# Side-chain changes in a minibinder against a gamma carbonic anhydrase family protein

The starting design is a 93-residue helical minibinder, and its target is a gamma carbonic anhydrase family protein from Myxococcia. How it sits on that target is uncertain, because the modelling does not settle on a reliable placement. All structures and binding effects described here are computed, and would need experiments to confirm them.

Target sequence: MSSQRPHPALESFGEHFPEIGERVFIHRNASVIGRVRLAERVSIFPGASLRGDDGAIVIGACTNIQDNATVHMTEDLSSTTVGERCTIGHNAVLHGCTIEDGCLVGMGAIVMDNAVIRAGSMVGAGALVTANKTFEPGVLILGNPAKAVRALDDKEREWLDYSWRHYCETAERYLRARDGAR

Starting binder sequence: SKKARFKRLMRKFIREHELEPVFEQQLQSGTVAEAIESMLDEAYAFYRGFKRKDGFGASEDSDDDLSDDELQKFVFDFARLFLLMILPDNFDQ

Predicted complex (target, then binder):
Amino acid sequence: MSSQRPHPALESFGEHFPEIGERVFIHRNASVIGRVRLAERVSIFPGASLRGDDGAIVIGACTNIQDNATVHMTEDLSSTTVGERCTIGHNAVLHGCTIEDGCLVGMGAIVMDNAVIRAGSMVGAGALVTANKTFEPGVLILGNPAKAVRALDDKEREWLDYSWRHYCETAERYLRARDGAR
Amino acid sequence: SKKARFKRLMRKFIREHELEPVFEQQLQSGTVAEAIESMLDEAYAFYRGFKRKDGFGASEDSDDDLSDDELQKFVFDFARLFLLMILPDNFDQ
Repeated sequence: MSSQRPHPALESFGEHFPEIGERVFIHRNASVIGRVRLAERVSIFPGASLRGDDGAIVIGACTNIQDNATVHMTEDLSSTTVGERCTIGHNAVLHGCTIEDGCLVGMGAIVMDNAVIRAGSMVGAGALVTANKTFEPGVLILGNPAKAVRALDDKEREWLDYSWRHYCETAERYLRARDGAR
Repeated sequence: SKKARFKRLMRKFIREHELEPVFEQQLQSGTVAEAIESMLDEAYAFYRGFKRKDGFGASEDSDDDLSDDELQKFVFDFARLFLLMILPDNFDQ
């Protein structure tokens, strides 16, 4: 049974409507369309666009999709999957790629069709990861075109864990403020 | 204030690592100084939420209990990791 007033950011495309897990935060100014699945505690910040029309989008638990990030794909070529506990920075573009668990994608980075960012990696701000690239897990990926430049150190790995926790707390503050306003 | 002290140390980090040109390269409008100030406000929000016992550079000491040199080391460690998130060049190489 659908709610009397559906979330303003959610739209159908054809017969597909987004599937939303428990305690998911979606800002009213975001756009989530069609074949999209958001696991529990995912957060979608203002202006983010997840358009599941040309393919599917799957976002794992506790992942944040920050302001004005774009998630799309190429019809008949790709879908976008993001794992659990990832941080997807402001203005990042995820276009038909796979982001495995525990990754951070820096502000303004672009990850193209069928590229794979393996678990525990960090994509630096502004990096361009071209189509079909795959790197070792746990690496720092920088540049245009992007390259793996080294393994992450212990502080960087700790930072990856801190980042998604921070955004989960931020999302909870938004959810509580909305609930308290009633 | 704690925020002013934090921001002063972050600006020192930016100067010592000559990062102003990196901010200028990304600049779409306004000035480099305005872009840096906006970033510093966001950085402080992240820094403040990062509890010392929660991980990164963890210490039970408050910022008020640290010497200037000790606080600088802690803030500089934070700056390196935070700026990897937002700047395209790796300044630790």

Each round makes one change to the working design, meaning the best binder so far, and is judged against it.

Round 1. Once R80L is made in helix 4, the binder is predicted to hold the target more loosely. The change trades a long, positively charged side chain for a shorter hydrophobic one. Neither version has a dependable placement, so the loss cannot be traced to a contact, though it may mean that this position prefers a polar or charged group. Arg80 stays.

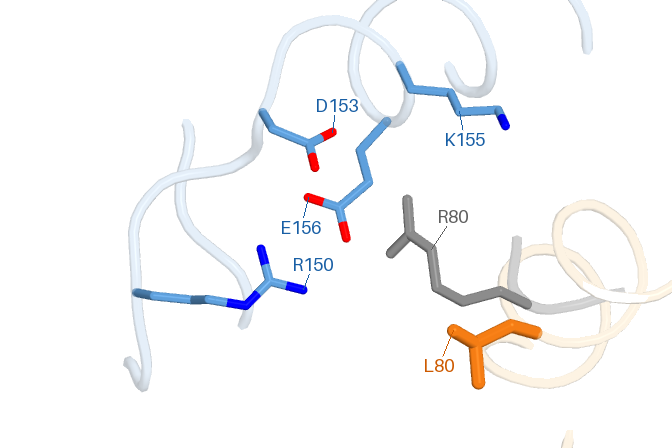
The R80L change, with the old side chain in gray, the new one in orange, and target residues Arg150, Asp153, Lys155 and Glu156 in blue. Here and below, any dashes link polar atoms that lie close in one sampled model; some don't hold up in repeat predictions, and the text doesn't count them.

Round 2. Swap in L81D, one step along helix 4, and the design ends up a weaker predicted binder. Again there are no trustworthy contacts to compare. Aspartate is costly to bury and forms helices less readily than leucine, and either property could be responsible. Leu81 is kept.

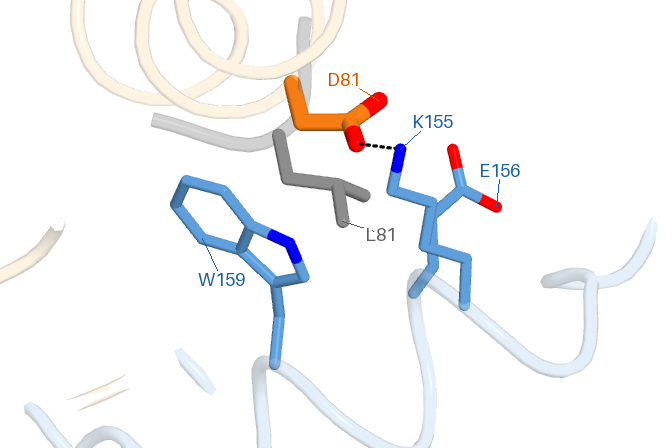
The L81D change, shown with target Lys155, Glu156 and Trp159.

Round 3. The computed verdict on M85V is essentially unchanged binding. A flexible methionine in helix 4 gives way to a short, branched valine, and the binder's position remains unresolved. Both side chains are hydrophobic, which may be why the exchange is tolerated. With nothing gained, Met85 remains.

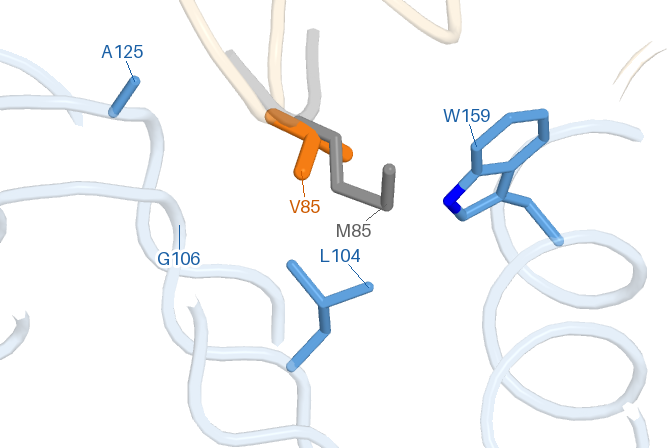
The M85V change, shown with target Leu104, Gly106, Ala125 and Trp159.

Round 4. With L9A in place, the binder is expected to bind about as before. This trims a leucine in helix 1 back to a methyl group. Its bulk appears to matter little at this stage, although the uncertain placement prevents a structural explanation. The working design keeps Leu9.

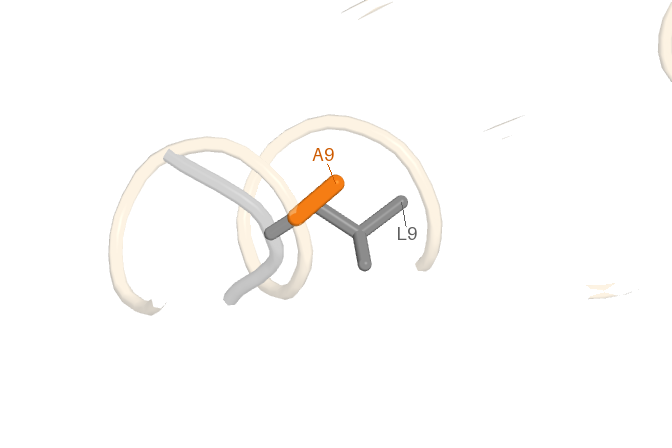
The L9A change, with no target residue close enough to be drawn.

Round 5. Swap in L84W and predicted binding weakens. Tryptophan puts a large, rigid double ring into helix 4 where there was a compact aliphatic group. It may be too bulky for the space, but neither complex is defined well enough to show a clash. The change is dropped.

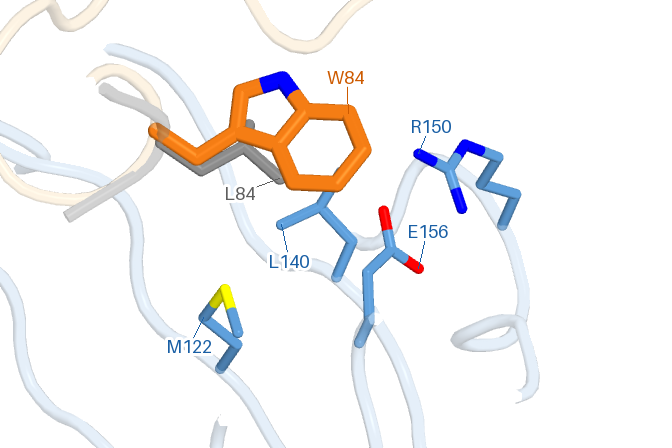
The L84W change, shown with target Met122, Leu140, Arg150 and Glu156.

Round 6. For L84A, the verdict is reduced binding in the model. There is still no reliable arrangement to inspect. Since both enlarging and shrinking this side chain are unfavorable, a reasonable inference is that binder position 84 suits something of leucine's size and shape. The starting sequence remains the working design.

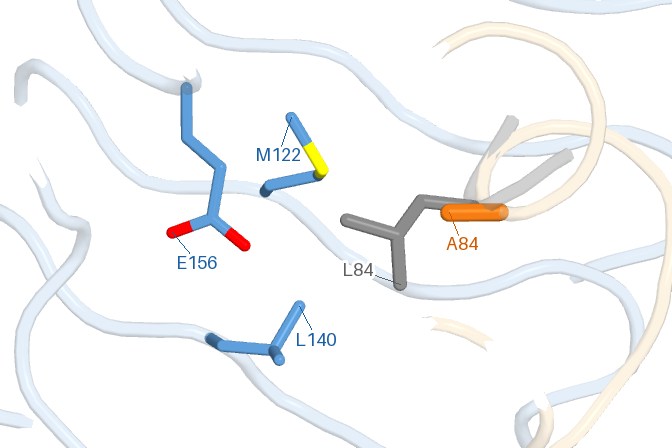
The L84A change, shown with target Met122, Leu140 and Glu156.

Round 7. Once F82Y is introduced in helix 4, the binder is predicted to bind more tightly. It now takes up a well-defined position, with Tyr82 resting against target Trp159. Tyrosine keeps the aromatic ring, a good partner for an indole, and adds a hydroxyl that may sit more comfortably at a partly exposed site. No hydrogen bond from that hydroxyl to the target is seen, so the contacts do not fully explain its advantage. F82Y enters the working design.

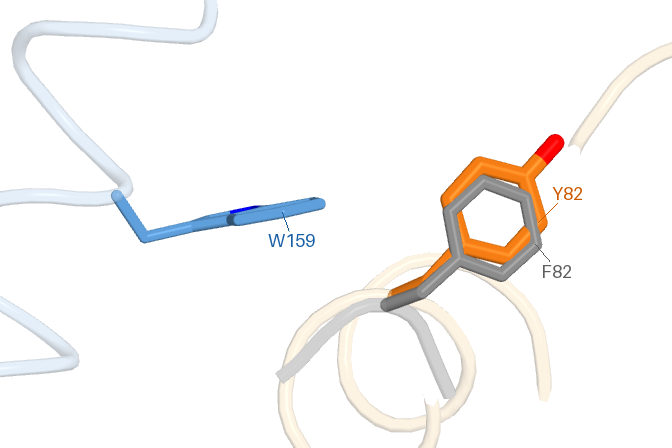
The F82Y change, shown with target Trp159.

Round 8. Put K53R into helix 3 and the modelled binding is much like that of the working design. Lys53 lies against target Tyr162, and arginine keeps that contact while adding a salt bridge to target Asp161. It also approaches the positive charge of target Arg165, and elsewhere binder Asp92 loses its salt bridge to target Arg150. The gains and losses plausibly cancel. Lys53 is retained.

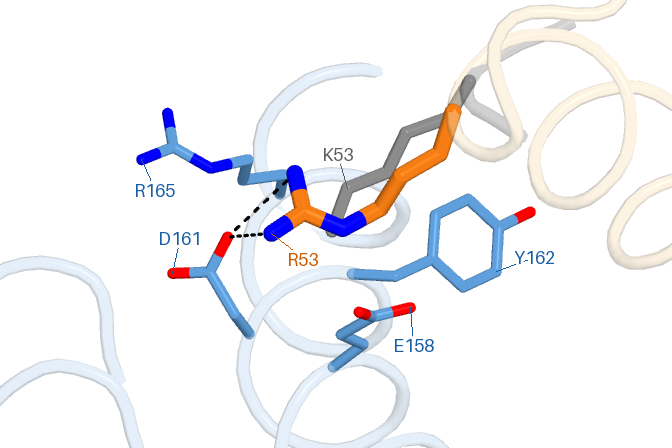
The K53R change, shown with target Glu158, Asp161, Tyr162 and Arg165.

Round 9. The verdict on L87F is greatly reduced predicted binding. Leu87, in the loop after helix 4, only grazes target Ala125, yet with phenylalanine there the whole binder loses its defined placement. So slight a contact cannot account for so large an effect. Perhaps the ring cannot be accommodated without disturbing the loop or the binder's own packing. Leu87 stays.

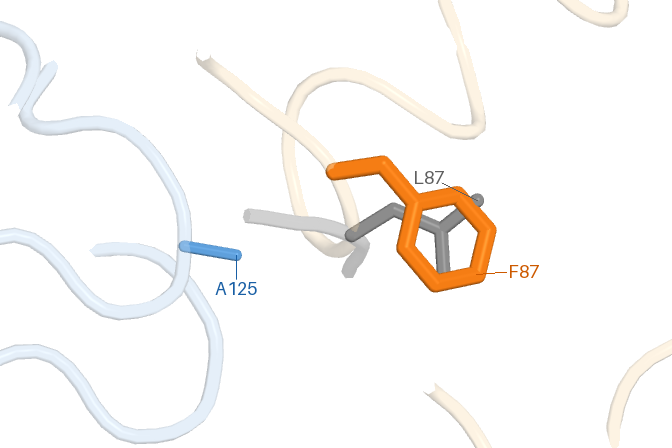
The L87F change, shown with target Ala125.

Round 10. With D89V in the same loop, the binder is computed to grip the target more tightly. Asp89 brushes target Ala125 and Gly143, whereas valine lightly touches target Leu142. Nearby, binder Asn90 gains packing against Leu142, and binder Asp92 against target Arg150. Removing a charge beside this nonpolar patch may let the tail settle closer, so the benefit could come largely through valine's neighbors. D89V is carried forward alongside F82Y.

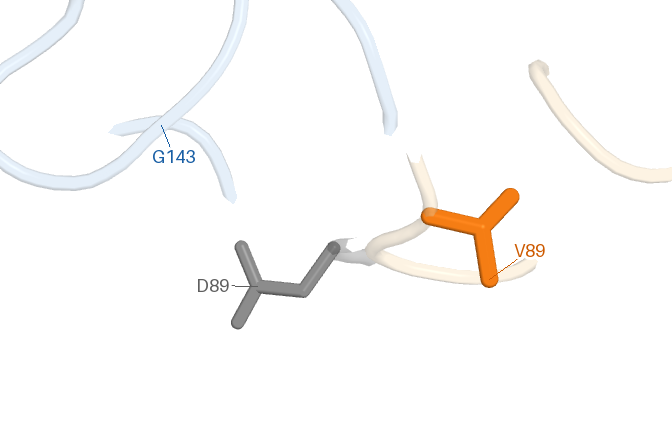
The D89V change, shown with target Gly143.

Round 11. Swap in G49D, in helix 3, and the design becomes a stronger predicted binder. Glycine scarcely reaches target Tyr162, while aspartate packs against it and hydrogen bonds to both Tyr162 and target His166. There are costs: the carboxylate lies near the like charge of target Glu169, and binder Phe50 loses a backbone hydrogen bond to Tyr162. The new interactions appear to outweigh these, and replacing glycine may also steady the helix. G49D joins the working design.

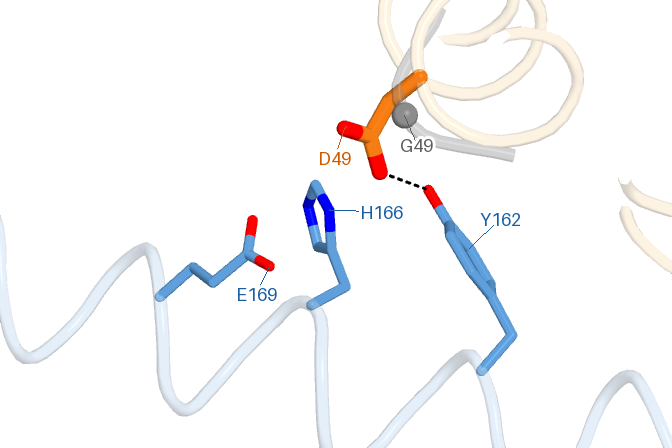
The G49D change, shown with target Tyr162, His166 and Glu169.

Round 12. The model's verdict on F50M is reduced binding. Phe50, in helix 3, contacts both Trp159 and Tyr162 of the target. Methionine keeps only Tyr162, although the backbone hydrogen bond to that residue returns, and binder Asp49 shifts its packing from Tyr162 to target His166. A ring that spans both target aromatics seems to be worth more than the recovered bond. Phe50 is kept.

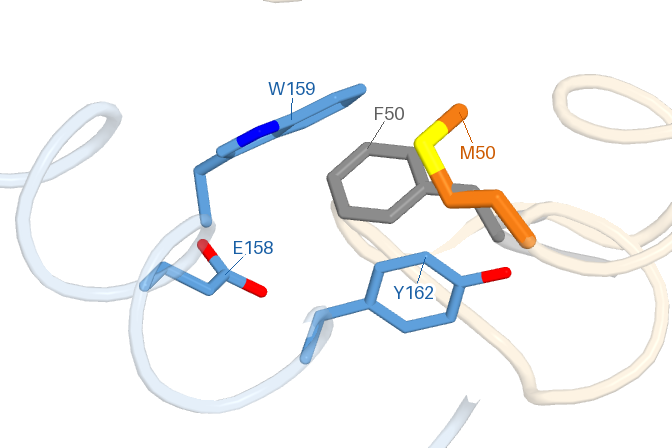
The F50M change, shown with target Glu158, Trp159 and Tyr162.

Round 13. Once D49M is made, the binder is expected to bind far more loosely. Methionine lies against target His166 and Glu169 and removes the charge repulsion with the latter, but it gives up the hydrogen bonds to target Tyr162 and His166, along with the packing on Tyr162. Aspartate thus outperforms both glycine and methionine, which suggests that this site rewards a short hydrogen-bonding group more than simple bulk. Asp49 remains.

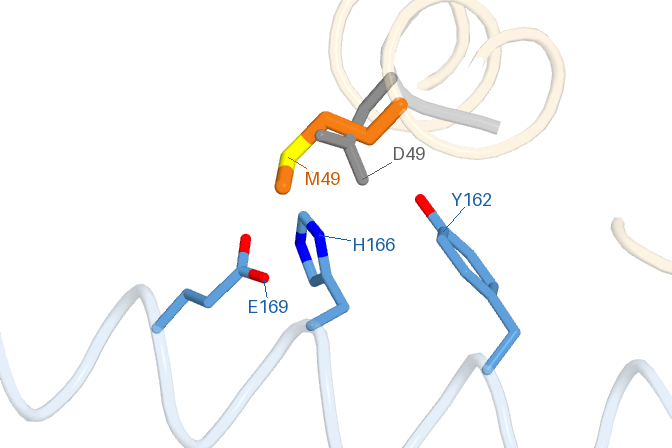
The D49M change, shown with target Tyr162, His166 and Glu169.

Round 14. Put F78L into helix 4 and the result is a much weaker binder in the model. Phe78 presses against target Trp159, whereas leucine makes no consistent contact with the target. Binder Lys53 also loses its packing on target Tyr162. Binder Lys73 is no longer near the like charge of target Lys155, but any relief from that is insufficient. Hydrophobicity alone seems inadequate here, and the ring's reach and flat face probably matter. Phe78 stays.

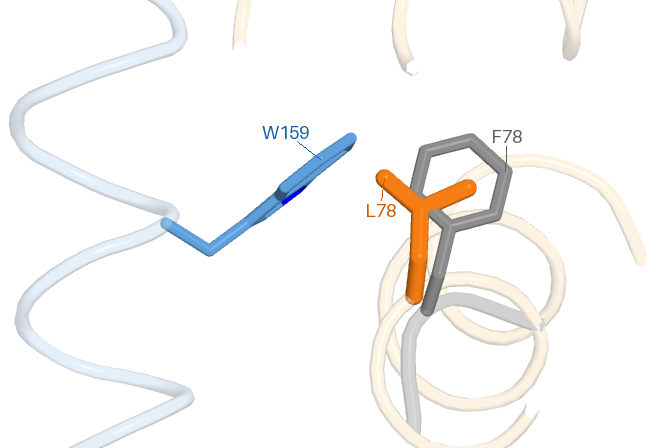
The F78L change, shown with target Trp159.

Round 15. For F56E, the predicted verdict is reduced binding. From the loop after helix 3, Phe56 leans on target Lys155 and makes a backbone hydrogen bond to target Glu158. Glutamate holds neither contact and forms no lasting new one. Although it could in principle pair with the lysine, the useful interaction is probably between the ring and the lysine's aliphatic stem, and Glu158 may repel another acid. The change is set aside.

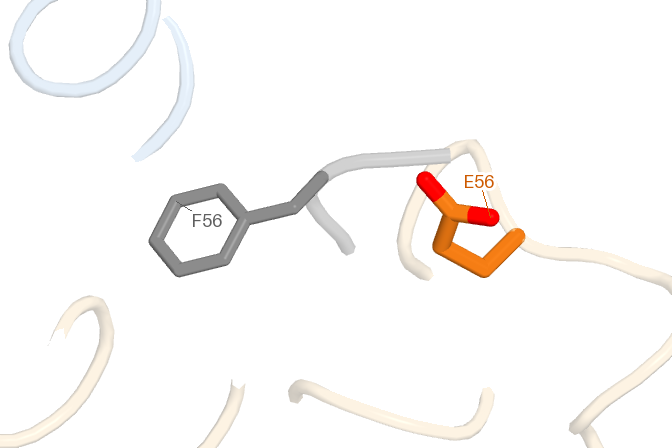
The F56E change, with the old binder laid onto the new pose and no target residue close enough to be drawn.

Round 16. With N90L in the C-terminal loop, the binder is computed to hold the target more loosely. Both asparagine and leucine contact target Leu142. Elsewhere, binder Leu84 gains packing on target Met122, while binder Asp92 loses its packing on target Arg150. Leucine looks like the natural partner for Leu142, but asparagine may better support the loop shape that positions Asp92. Asn90 is retained.

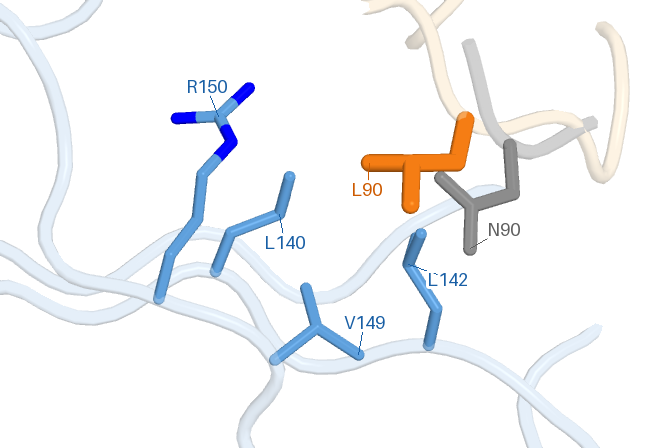
The N90L change, shown with target Leu140, Leu142, Val149 and Arg150.

The best design overall is the one from round 11, carrying G49D, F82Y and D89V. It is predicted to bind far better than the start, and its interface is modelled with confidence.

Final binder sequence: SKKARFKRLMRKFIREHELEPVFEQQLQSGTVAEAIESMLDEAYAFYRDFKRKDGFGASEDSDDDLSDDELQKFVFDFARLYLLMILPVNFDQ

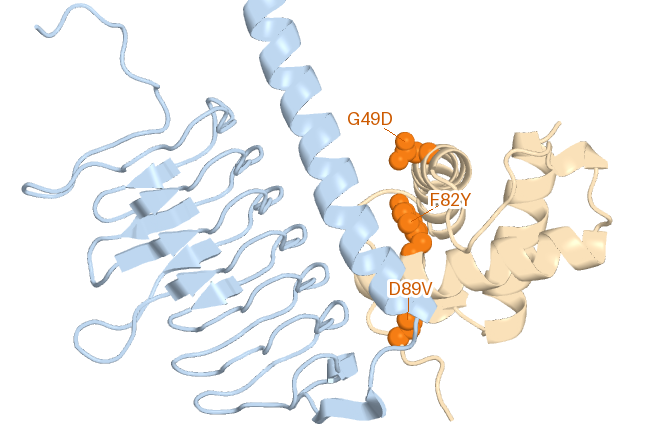
The whole final complex, with the target in pale blue, the binder in pale orange, and the side chains changed by G49D, F82Y and D89V as orange spheres.

The predictions favor a binder that covers the aromatic face of the target's helix, especially Trp159 and Tyr162. Binder Phe50, Phe78, Leu81, Tyr82 and Met85 gather around Trp159, with phenylalanine preferred at 50 and 78 and tyrosine at 82. Binder Phe46, which is never varied, lies across target Tyr162, His166 and Tyr167. Next to it, position 49 does best with a short hydrogen-bond acceptor for Tyr162 and His166, even with target Glu169 close by.

Around this center, the favored design matches charges: binder Lys53 with target Glu169, binder Asp77 with target Lys155, binder Arg80 with target Asp153 and Glu156, and binder Asp92 with target Arg150. Binder Phe56 adds a ring against Lys155. At the end of helix 4, Leu84 and Met85 make backbone-to-backbone hydrogen bonds with target Ala125 and Met107, respectively, and binder Ile86 rests on Met107. In the tail, valine at 89 and asparagine at 90 are the preferred residues among those tried.

On these predictions, the things to avoid in the binder are losing the rings at 50, 56 or 78, placing aspartate at 81 or 89, making 49, 80 or 90 hydrophobic, moving far from leucine's size at 84, and enlarging Leu87 to phenylalanine.